# Side-chain swaps in a 67-residue minibinder for an aromatic ring hydroxylase

The target is an aromatic ring hydroxylase from Archangiaceae. All structures and binding changes given here are computed predictions; none has been measured.

Target sequence: MSVRESIADLVARYAWAYDTRDWDALIACFTPDASLTLRVTGGDLVGPFRGHAEIMRLMRDSAAAQDDRRRHVCTNLVVDLSGPGAATARSYLTLISVRDGRLDVLSTGTYTDEVVQAGESWRLRSRHIELDLPSDGRRPR

Starting binder sequence: DDDDDDDAFSSREDLQEMLRFFMRILLKMIPKNSPLRREFRRRIREALESGGSLADVVSVVGDYLFF

In silico complex, binder last:
């Protein structure tokens, strides 16, 4: 498996793990010292959330607050090698929600990732989530 | 059910802490003068005015967590 294929797999595994609430798989996507930051464009930067404990509390609590079925659809992956066992990965996020038989696009944005190799696997050293401001707020039911 | 009482009390405190945590995050993350910010505040107000529980407010918050 090429480096690009392995990093594409990592990005996909993150999305699958969150969407299926597989917290063991999600924690495995991050290095122990990983950081996570996020922002809606135009707002303030939030984070960093550092290390497995802070990141996983954020993820588990986030999922616990949600009653919809989510799909993190990740596309447009670009990988730039930055050195032996190190790369930057950039991808698009389309976040889809299914609730009560309705399918909605909740947000779009980008991931900017620093990824590092551990053996044959790759892990997130950092992830920045930049979210676009949605054009519509609450949809009529 | 006695264990449920302890869990419910602890769970309620956990929900309040989670709500405070995510409210601070969302108010920081979402631009102050944005349609998203106004809609979020409107939905929170509606949940409170309908006699909503803590869980109802948490559900509104969850819709805006895009991790």
């Amino acid at each position: 498996m090429s480096v690009r294929e392995s990093i594409a797999d990592l990005v996909a595994r993150y999305a699958w793990a969150y969407d299926t609430r597989d917290w063991d798989a999600l924690i495995a996507c991050f290095t122990p010292d990983a950081s996570l930051t996020l922002r809606v464009t135009g707002g303030d930067l939030v984070g960093p959330f550092r290390g497995h404990a802070e990141i996983m509390r954020l993820m588990r609590d986030s999922a616990a607050a949600q009653d919809d079925r989510r799909r993190h659809v990740c596309t447009n992956l670009v990988v730039d090698l930055s050195g032996p066992g190190a790369a930057t990965a950039r991808s698009y996020l389309t976040l889809i929600s299914v609730r009560d038989g309705r399918l909605d696009v909740l947000s779009t944005g980008t991931y900017t990732d620093e990824v590092v190799q551990a053996g044959e696997s790759w892990r997130l050293r950092s992830r920045h989530i930049e979210l676009d401001l949605p054009s519509d707020g609450r949809r009529p039911r | 059910d006695d264990d449920d009482d302890d869990d419910a009390f602890s769970s309620r405190e956990d929900l309040q802490e989670m709500l405070r945590f995510f409210m601070r995050i969302l108010l920081k993350m979402i631009p102050k003068n944005s349609p998203l910010r106004r809609e979020f505040r409107r939905r929170i107000r509606e949940a409170l005015e309908s006699g909503g529980s803590l869980a109802d407010v948490v559900s509104v918050v969850g819709d805006y967590l895009f991790f």

## L36→Q

The L36→Q mutant is predicted to leave this binder better able to bind the target than the starting design, and it becomes the reference. Residue 36 lies in the binder's second helix, where L36 packs against target L133. Q36 keeps that contact, adds target S135, and its side chain hydrogen-bonds to the backbone of L133. The likely gain is that an amide can satisfy a backbone polar group, which leucine cannot.

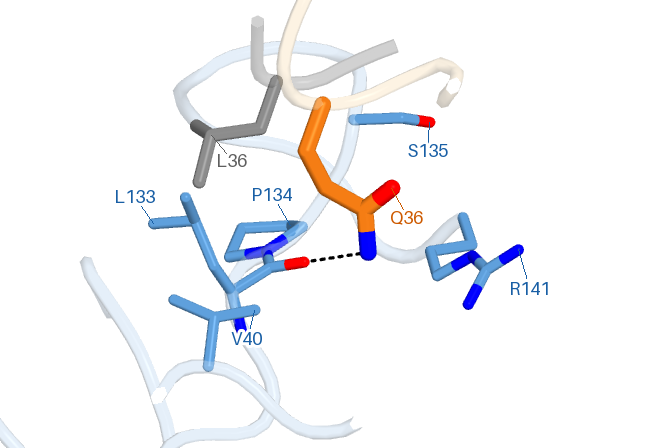
Close-up of L36→Q, with the old side chain gray, the new one orange, and target residues V40, L133, P134, S135 and R141 blue. Only one of the repeated predictions is pictured each time, with dashes for its possible hydrogen bonds; the text counts only contacts that most of the models share.

## F9→Y/F21→L/E39→R/F67→Y

The F9→Y/F21→L/E39→R/F67→Y change is computed to hurt binding, so the reference stands. Y9 loses the loop contact with target A64, and L21, on the first helix, loses target L58. R39 still touches target S135 and D136. Y67, near the C-terminus, stays among target L38, L58, M59 and S62 and reaches I129, but its backbone hydrogen bond to Y14 is gone. The smaller L21 may simply reach less far, though four swaps arrive together and none can be singled out.

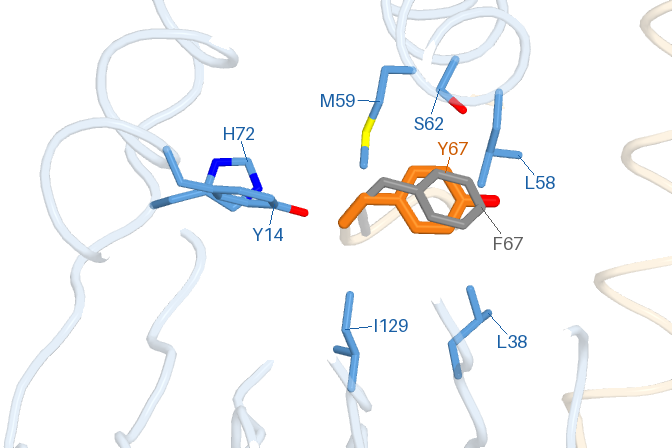
Close-up of F67→Y with target residues Y14, L38, L58, M59, S62, H72 and I129.

## I25→M/P31→Y/L65→V/F66→Y

With I25→M/P31→Y/L65→V/F66→Y, binding is expected to weaken greatly, and the reference is kept. In the reference, I25 packs on target V46 and F49, P31 on V40, G42 and G43, and F66 on L95, L106, S107, L131 and L133. L65 touches S62 and makes backbone hydrogen bonds to Q66 and R70. The model finds no reliable placement for the mutant, so its new contacts cannot be read. The much larger Y31 may crowd its loop.

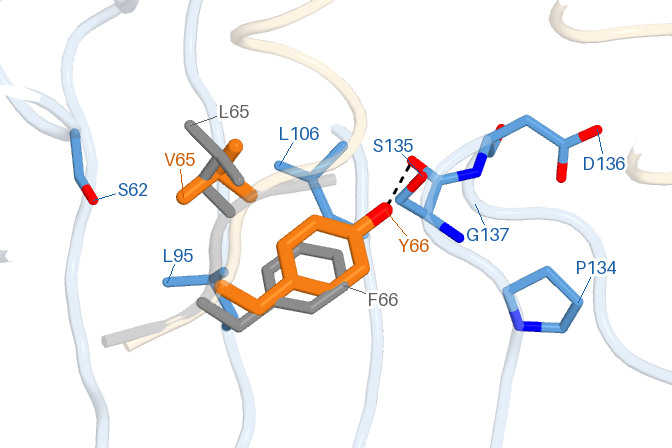
Close-up of F66→Y and L65→V with target residues S62, L95, L106, P134, S135, D136 and G137.

## F9→E/F22→Y/R43→Y/L65→V

F9→E/F22→Y/R43→Y/L65→V may render the binder, by prediction, far less potent than the reference, which is retained. F22, on the first helix, packs on target L58, D61 and S62; F9 meets A64; L65 holds S62, Q66 and R70 as before; R43 has no lasting contact. Again the mutant's position on the target is uncertain. One plausible cost is the charge E9 brings to a spot where a greasy ring met alanine.

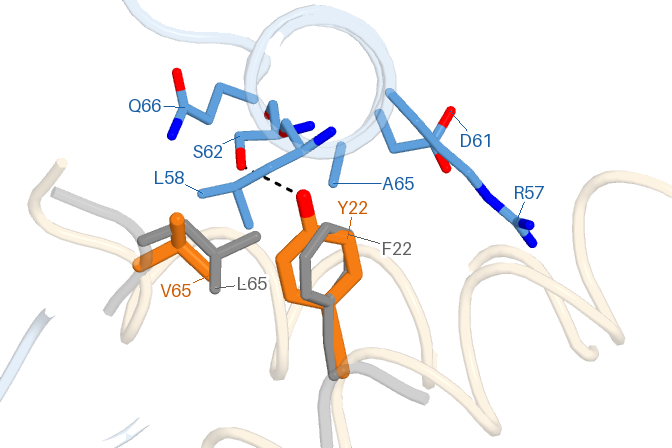
Close-up of F22→Y and L65→V with target residues R57, L58, D61, S62, A65 and Q66.

## E39→S

The E39→S mutant is thought to leave the binder less able to bind the target than the reference, which stays in place. E39, on the second helix, packs on target S135 and D136. S39 keeps D136, and its side chain hydrogen-bonds to that residue's backbone, but S135 is lost. Serine is shorter, which probably explains the lost reach; here the predicted effect belongs to one swap alone.

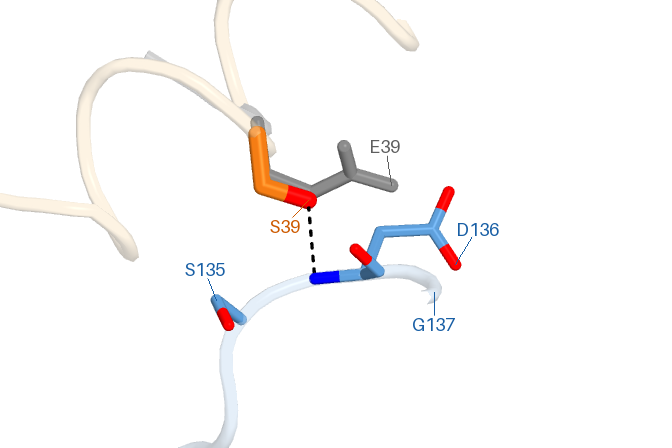
Close-up of E39→S with target residues S135, D136 and G137.

## S10→G/M29→L/F66→H/F67→V

The S10→G/M29→L/F66→H/F67→V change is predicted to hurt binding, and the reference is unchanged. Position 10 has no steady contact either way. L29, on the first helix, keeps target L38, R39, V40 and V46 but loses L131 and a backbone pairing with V40. H66 gains hydrogen bonds to S107 and the backbone of S135 while giving up L133. V67 trades target L38 and S62 for Y18. These mixed contacts do not show which swap is responsible.

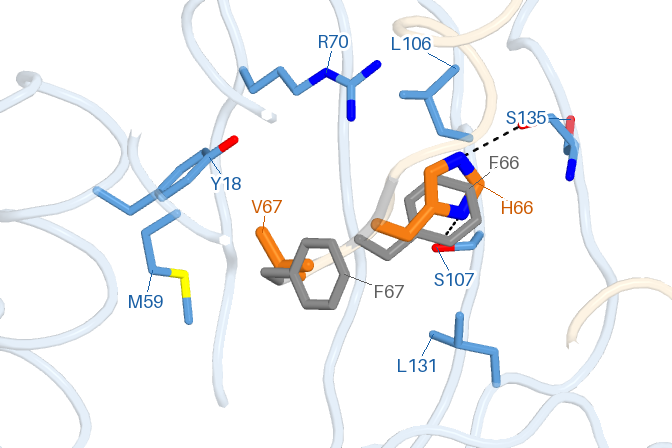
Close-up of F67→V and F66→H with target residues Y18, M59, R70, L106, S107, L131 and S135.

## F9→M/K28→E/L65→Y/F66→V

With F9→M/K28→E/L65→Y/F66→V, binding is predicted to weaken greatly, so the reference remains. K28, on the first helix, hydrogen-bonds to target D44 and L45 and packs on D44 and V46; E28 only grazes D44 and V46. V66 retains just L95 and L131, Y65 loses S62, and M9 loses A64. A negative E28 beside the target's negative D44 is a likely source of repulsion, but the other swaps may contribute.

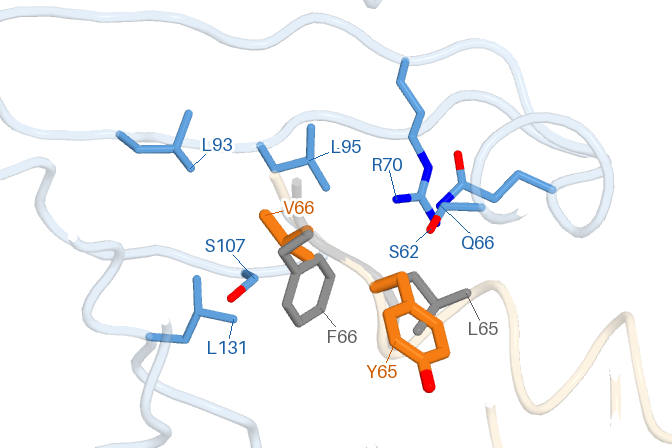
Close-up of F66→V and L65→Y with target residues S62, Q66, R70, L93, L95, S107 and L131.

## P31→A/D63→E/Y64→W/F67→A

P31→A/D63→E/Y64→W/F67→A may render the binder far less potent than the reference, according to the prediction, and is not carried forward. D63, at the end of the third helix, forms salt bridges with target R70 and R99; E63 keeps only the one to R99. A31 loses V40, W64 loses L133, and A67 loses L38 and S62. Alanine's small size probably leaves space unfilled at 31 and 67.

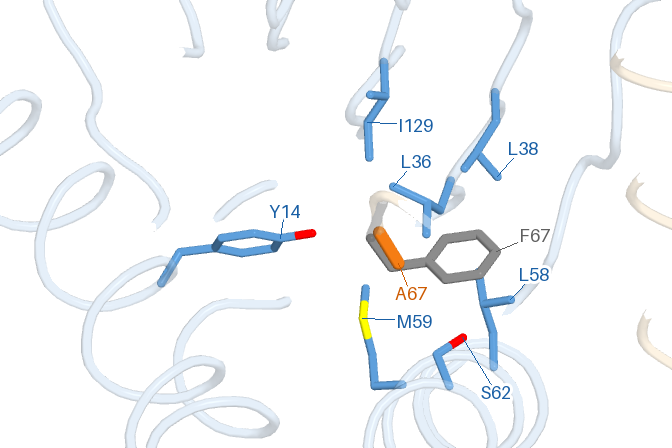
Close-up of F67→A with target residues Y14, L36, L38, L58, M59, S62 and I129.

## M29→W/P35→E/D63→Y/F67→Q

The M29→W/P35→E/D63→Y/F67→Q mutant is predicted to be far less able to bind the target than the reference, which holds. In the reference, M29 packs on target L38, R39, V40, V46 and L131, F67 on L38, L58, M59 and S62, and P35 only brushes S135. The mutant's pose is too uncertain to compare contacts. Y63 has no charge with which to replace the salt bridges to R70 and R99, a probable part of the loss.

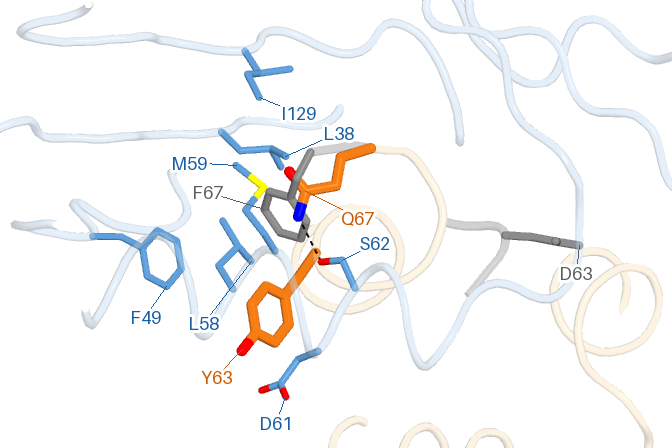
Close-up of F67→Q and D63→Y with target residues L38, F49, L58, M59, D61, S62 and I129.

## P31→V/E39→D/L65→V/F67→E

The P31→V/E39→D/L65→V/F67→E change is computed to hurt binding severely, leaving the reference as it was. It alters the binder's contacts with target V40, G42 and G43 (from P31), S135 and D136 (E39), S62, Q66 and R70 (L65), and the mostly greasy patch under F67. No trustworthy pose emerges to show what replaces them. A charged E67 is likely to suit L38, L58 and M59 poorly, but the swaps are not separated.

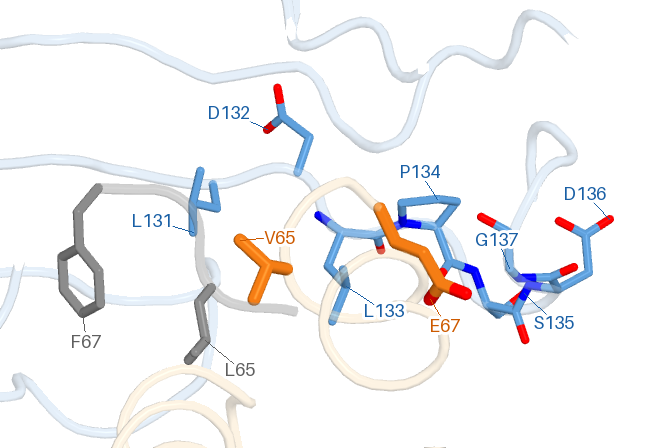
Close-up of F67→E and L65→V, with the variant laid onto the earlier design's pose, and target residues L131, D132, L133, P134, S135, D136 and G137.

## M29→V/P31→N/D63→W/F66→W

With M29→V/P31→N/D63→W/F66→W, binding is expected to weaken greatly, and the reference persists. The swaps replace M29 and P31, which both touch target V40, the D63 salt bridges to R70 and R99, and the F66 packing around L95, L106 and L131. The model cannot place this mutant confidently. Like tyrosine, W63 lacks the negative charge that the two arginines can pair with, a reasonable partial explanation.

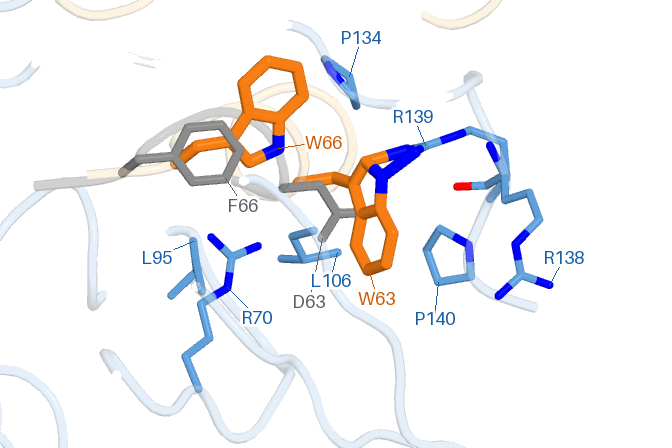
Close-up of F66→W and D63→W with target residues R70, L95, L106, P134, R138, R139 and P140.

## M18→V/M29→L/L65→I/F67→V

M18→V/M29→L/L65→I/F67→V may render the binder less potent than the reference, by prediction, so the reference stays. V18, on the first helix, touches target D61 rather than A65. L29 loses L38, L131 and the backbone pairing with V40. I65 preserves every contact of L65, and V67 gains Y18 and a backbone hydrogen bond to Y111 while losing L38 and S62. The contacts do not identify a single cause.

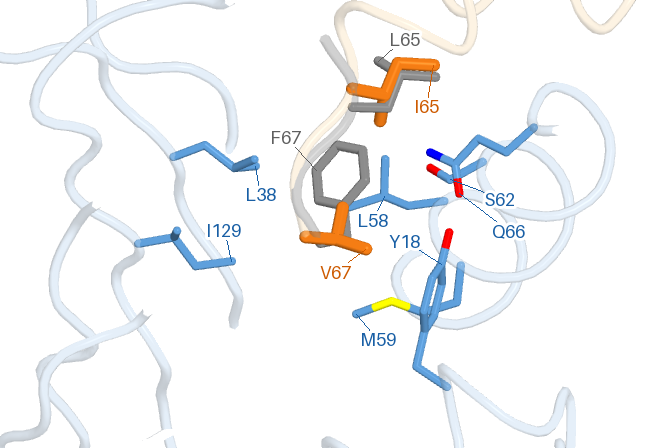
Close-up of F67→V and L65→I with target residues Y18, L38, L58, M59, S62, Q66 and I129.

## I30→V/P31→A/R43→E/Y64→R

The I30→V/P31→A/R43→E/Y64→R mutant is thought to be far less able to bind the target than the reference, which is kept. V30 has only a faint contact with target L133, A31 loses V40, G42 and G43, and R64 loses L133. Position 43 has no steady contact before or after. The smaller V30 and A31 probably fill less of the surface, though R64 may matter as well.

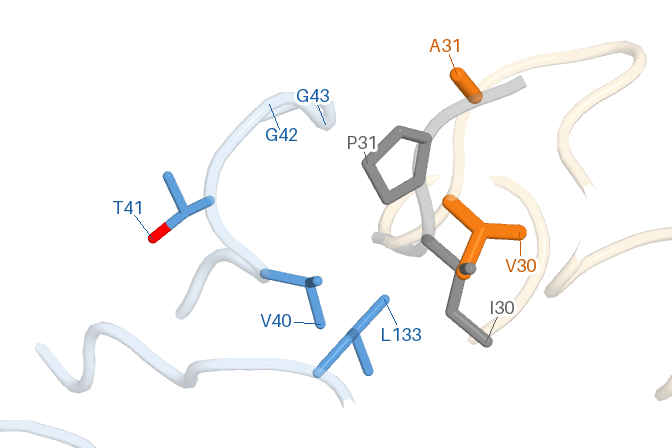
Close-up of P31→A and I30→V with target residues V40, T41, G42, G43 and L133.

## F22→L/M29→L/S59→N/F67→V

The F22→L/M29→L/S59→N/F67→V change is predicted to help binding, and this mutant becomes the reference. L22 keeps only target D61, while neighbouring F21 gains F49, R57 and D61. L29 holds L38, R39, V40 and V46. V67 keeps its backbone hydrogen bond to Y14 and packs on Y18, L58 and M59. N59, on the third helix, retains the hydrogen bond of S59 to D67 and also packs on it, perhaps because asparagine is larger. M29→L and F67→V also occur together in two weaker mutants, so the credit stays shared.

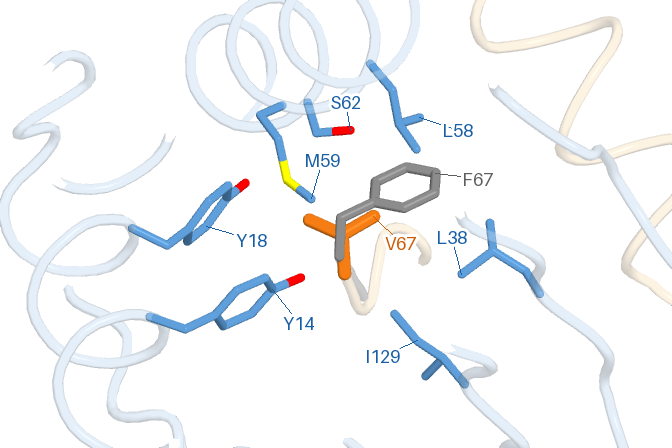
Close-up of F67→V with target residues Y14, Y18, L38, L58, M59, S62 and I129.

## M18→T/E39→D/V58→I/F66→E

With M18→T/E39→D/V58→I/F66→E, binding is predicted to improve, and this mutant is the new reference. T18 keeps target D61 but drops A64, D39 touches S135 instead of D136, and I58 stays on A65. E66 gives up L106 and L133, keeps L95 and L131, and gains a hydrogen bond to S107 and a salt bridge with R139. That opposite-charge pairing, unavailable to phenylalanine, is a plausible contributor, but the four swaps are not tested apart.

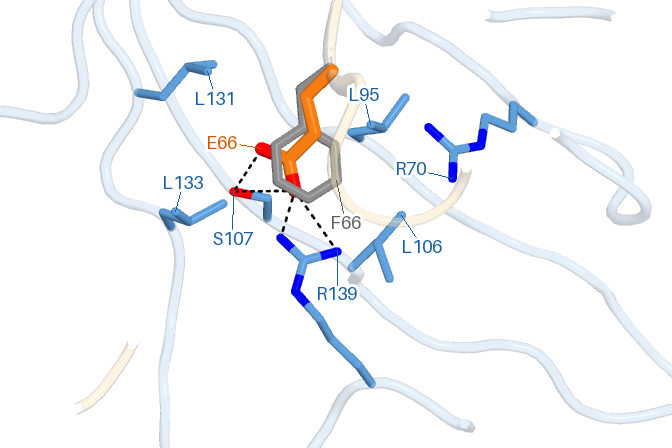
Close-up of F66→E with target residues R70, L95, L106, S107, L131, L133 and R139.

## I30→V/D63→P/E66→Q/V67→A

I30→V/D63→P/E66→Q/V67→A may render the binder far less potent than the reference, the model suggests, so the reference does not change. P63 loses the salt bridges to target R70 and R99. Q66 keeps the hydrogen bond to S107 but not the salt bridge with R139. A67 loses Y18, L58 and M59, and V30 shifts from L133 to P134. Removing two acids that face arginines is a likely cost, alongside the smaller A67.

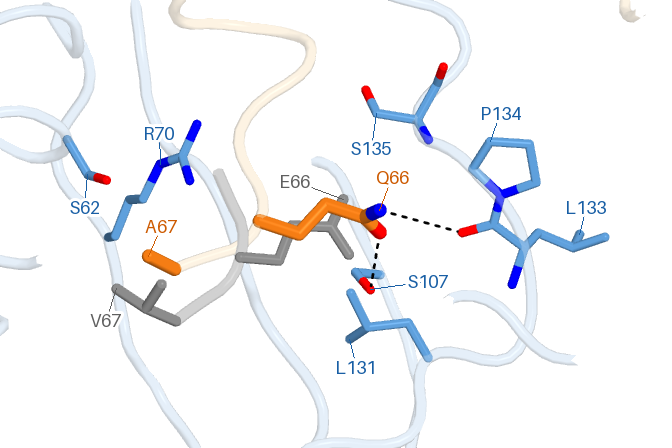
Close-up of E66→Q and V67→A with target residues S62, R70, S107, L131, L133, P134 and S135.

## D39→E/F40→L/N59→R/E66→K

The D39→E/F40→L/N59→R/E66→K mutant is predicted to be far less able to bind the target than the reference, which is retained. E39 loses target S135, and R59 keeps packing on D67 but loses its hydrogen bond there. Position 40 makes no steady contact in either form. K66 packs on L95, L106, S107 and L131, without the hydrogen bond to S107 or the salt bridge with R139. Its positive charge probably suits a site near that arginine badly.

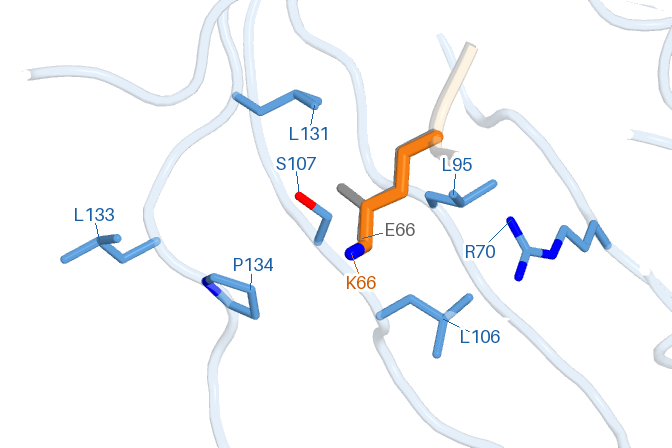
Close-up of E66→K with target residues R70, L95, L106, S107, L131, L133 and P134.

## D63→F

The D63→F change is computed to hurt binding, and the reference is kept. F63 packs on target L106 and keeps a backbone hydrogen bond to R70, but loses the salt bridges to R70 and R99 and the backbone hydrogen bond to R139. Although D63 also sits near the like-charged target D67 and D68, its pairing with the arginines seems to be worth more. No other swap clouds this comparison.

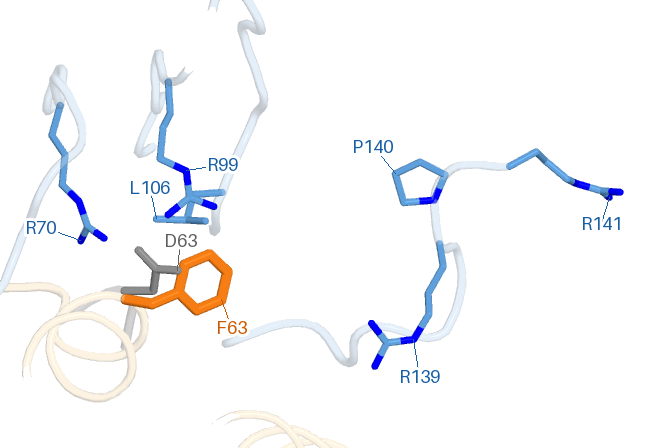
Close-up of D63→F with target residues R70, R99, L106, R139, P140 and R141.

## The best design

The best design overall is the M18→T/E39→D/V58→I/F66→E mutant, which also carries the earlier gains. It is predicted to bind far better than the starting design.

Best binder sequence: DDDDDDDAFSSREDLQETLRFLMRILLKLIPKNSPQRRDFRRRIREALESGGSLADVINVVGDYLEV

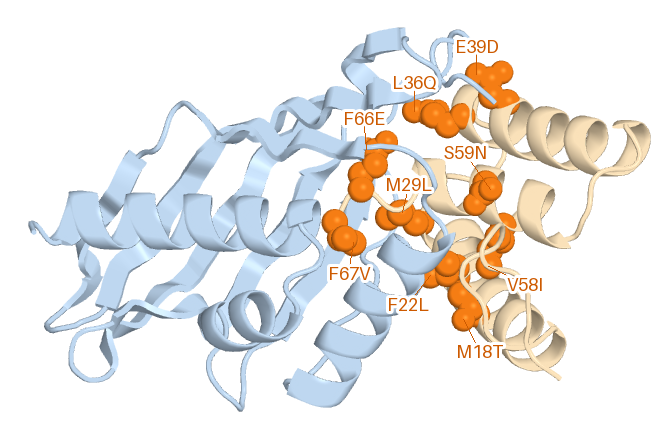
The whole complex, with the target pale blue, the binder pale orange, and the side chains that differ from the start shown as orange spheres.

## What this target wants from a binder

The predictions favor an acid at binder position 63, facing target R70 and R99. D63→F alone is weaker, and every other replacement there falls within a much weaker mutant. They also favor glutamine at 36, whose gain is isolated, to hydrogen-bond with the L133 backbone. At 39, serine alone is worse than glutamate; aspartate belongs to the best design, but its own effect is untested.

Position 66 appears to suit glutamate, which can reach S107 and R139 while still touching L95 and L131. Lysine and glutamine there appear only in much weaker groups. Position 67 calls for a greasy side chain against L58 and M59: valine is in the best design, though also in weaker ones, while alanine, glutamine and glutamate occur only in poorer mutants. Leucine at 29 serves the patch around V40 and V46, with the same doubt, and asparagine at 59 suits D67.

Some positions are best left alone on this evidence: F9, K28, P31 and L65 have no replacement in any improved mutant, though none was tested singly. The things to avoid are losing the acid at 63, placing positive charge near R139 or negative charge near D44, and shrinking the side chains that cover the greasy patches.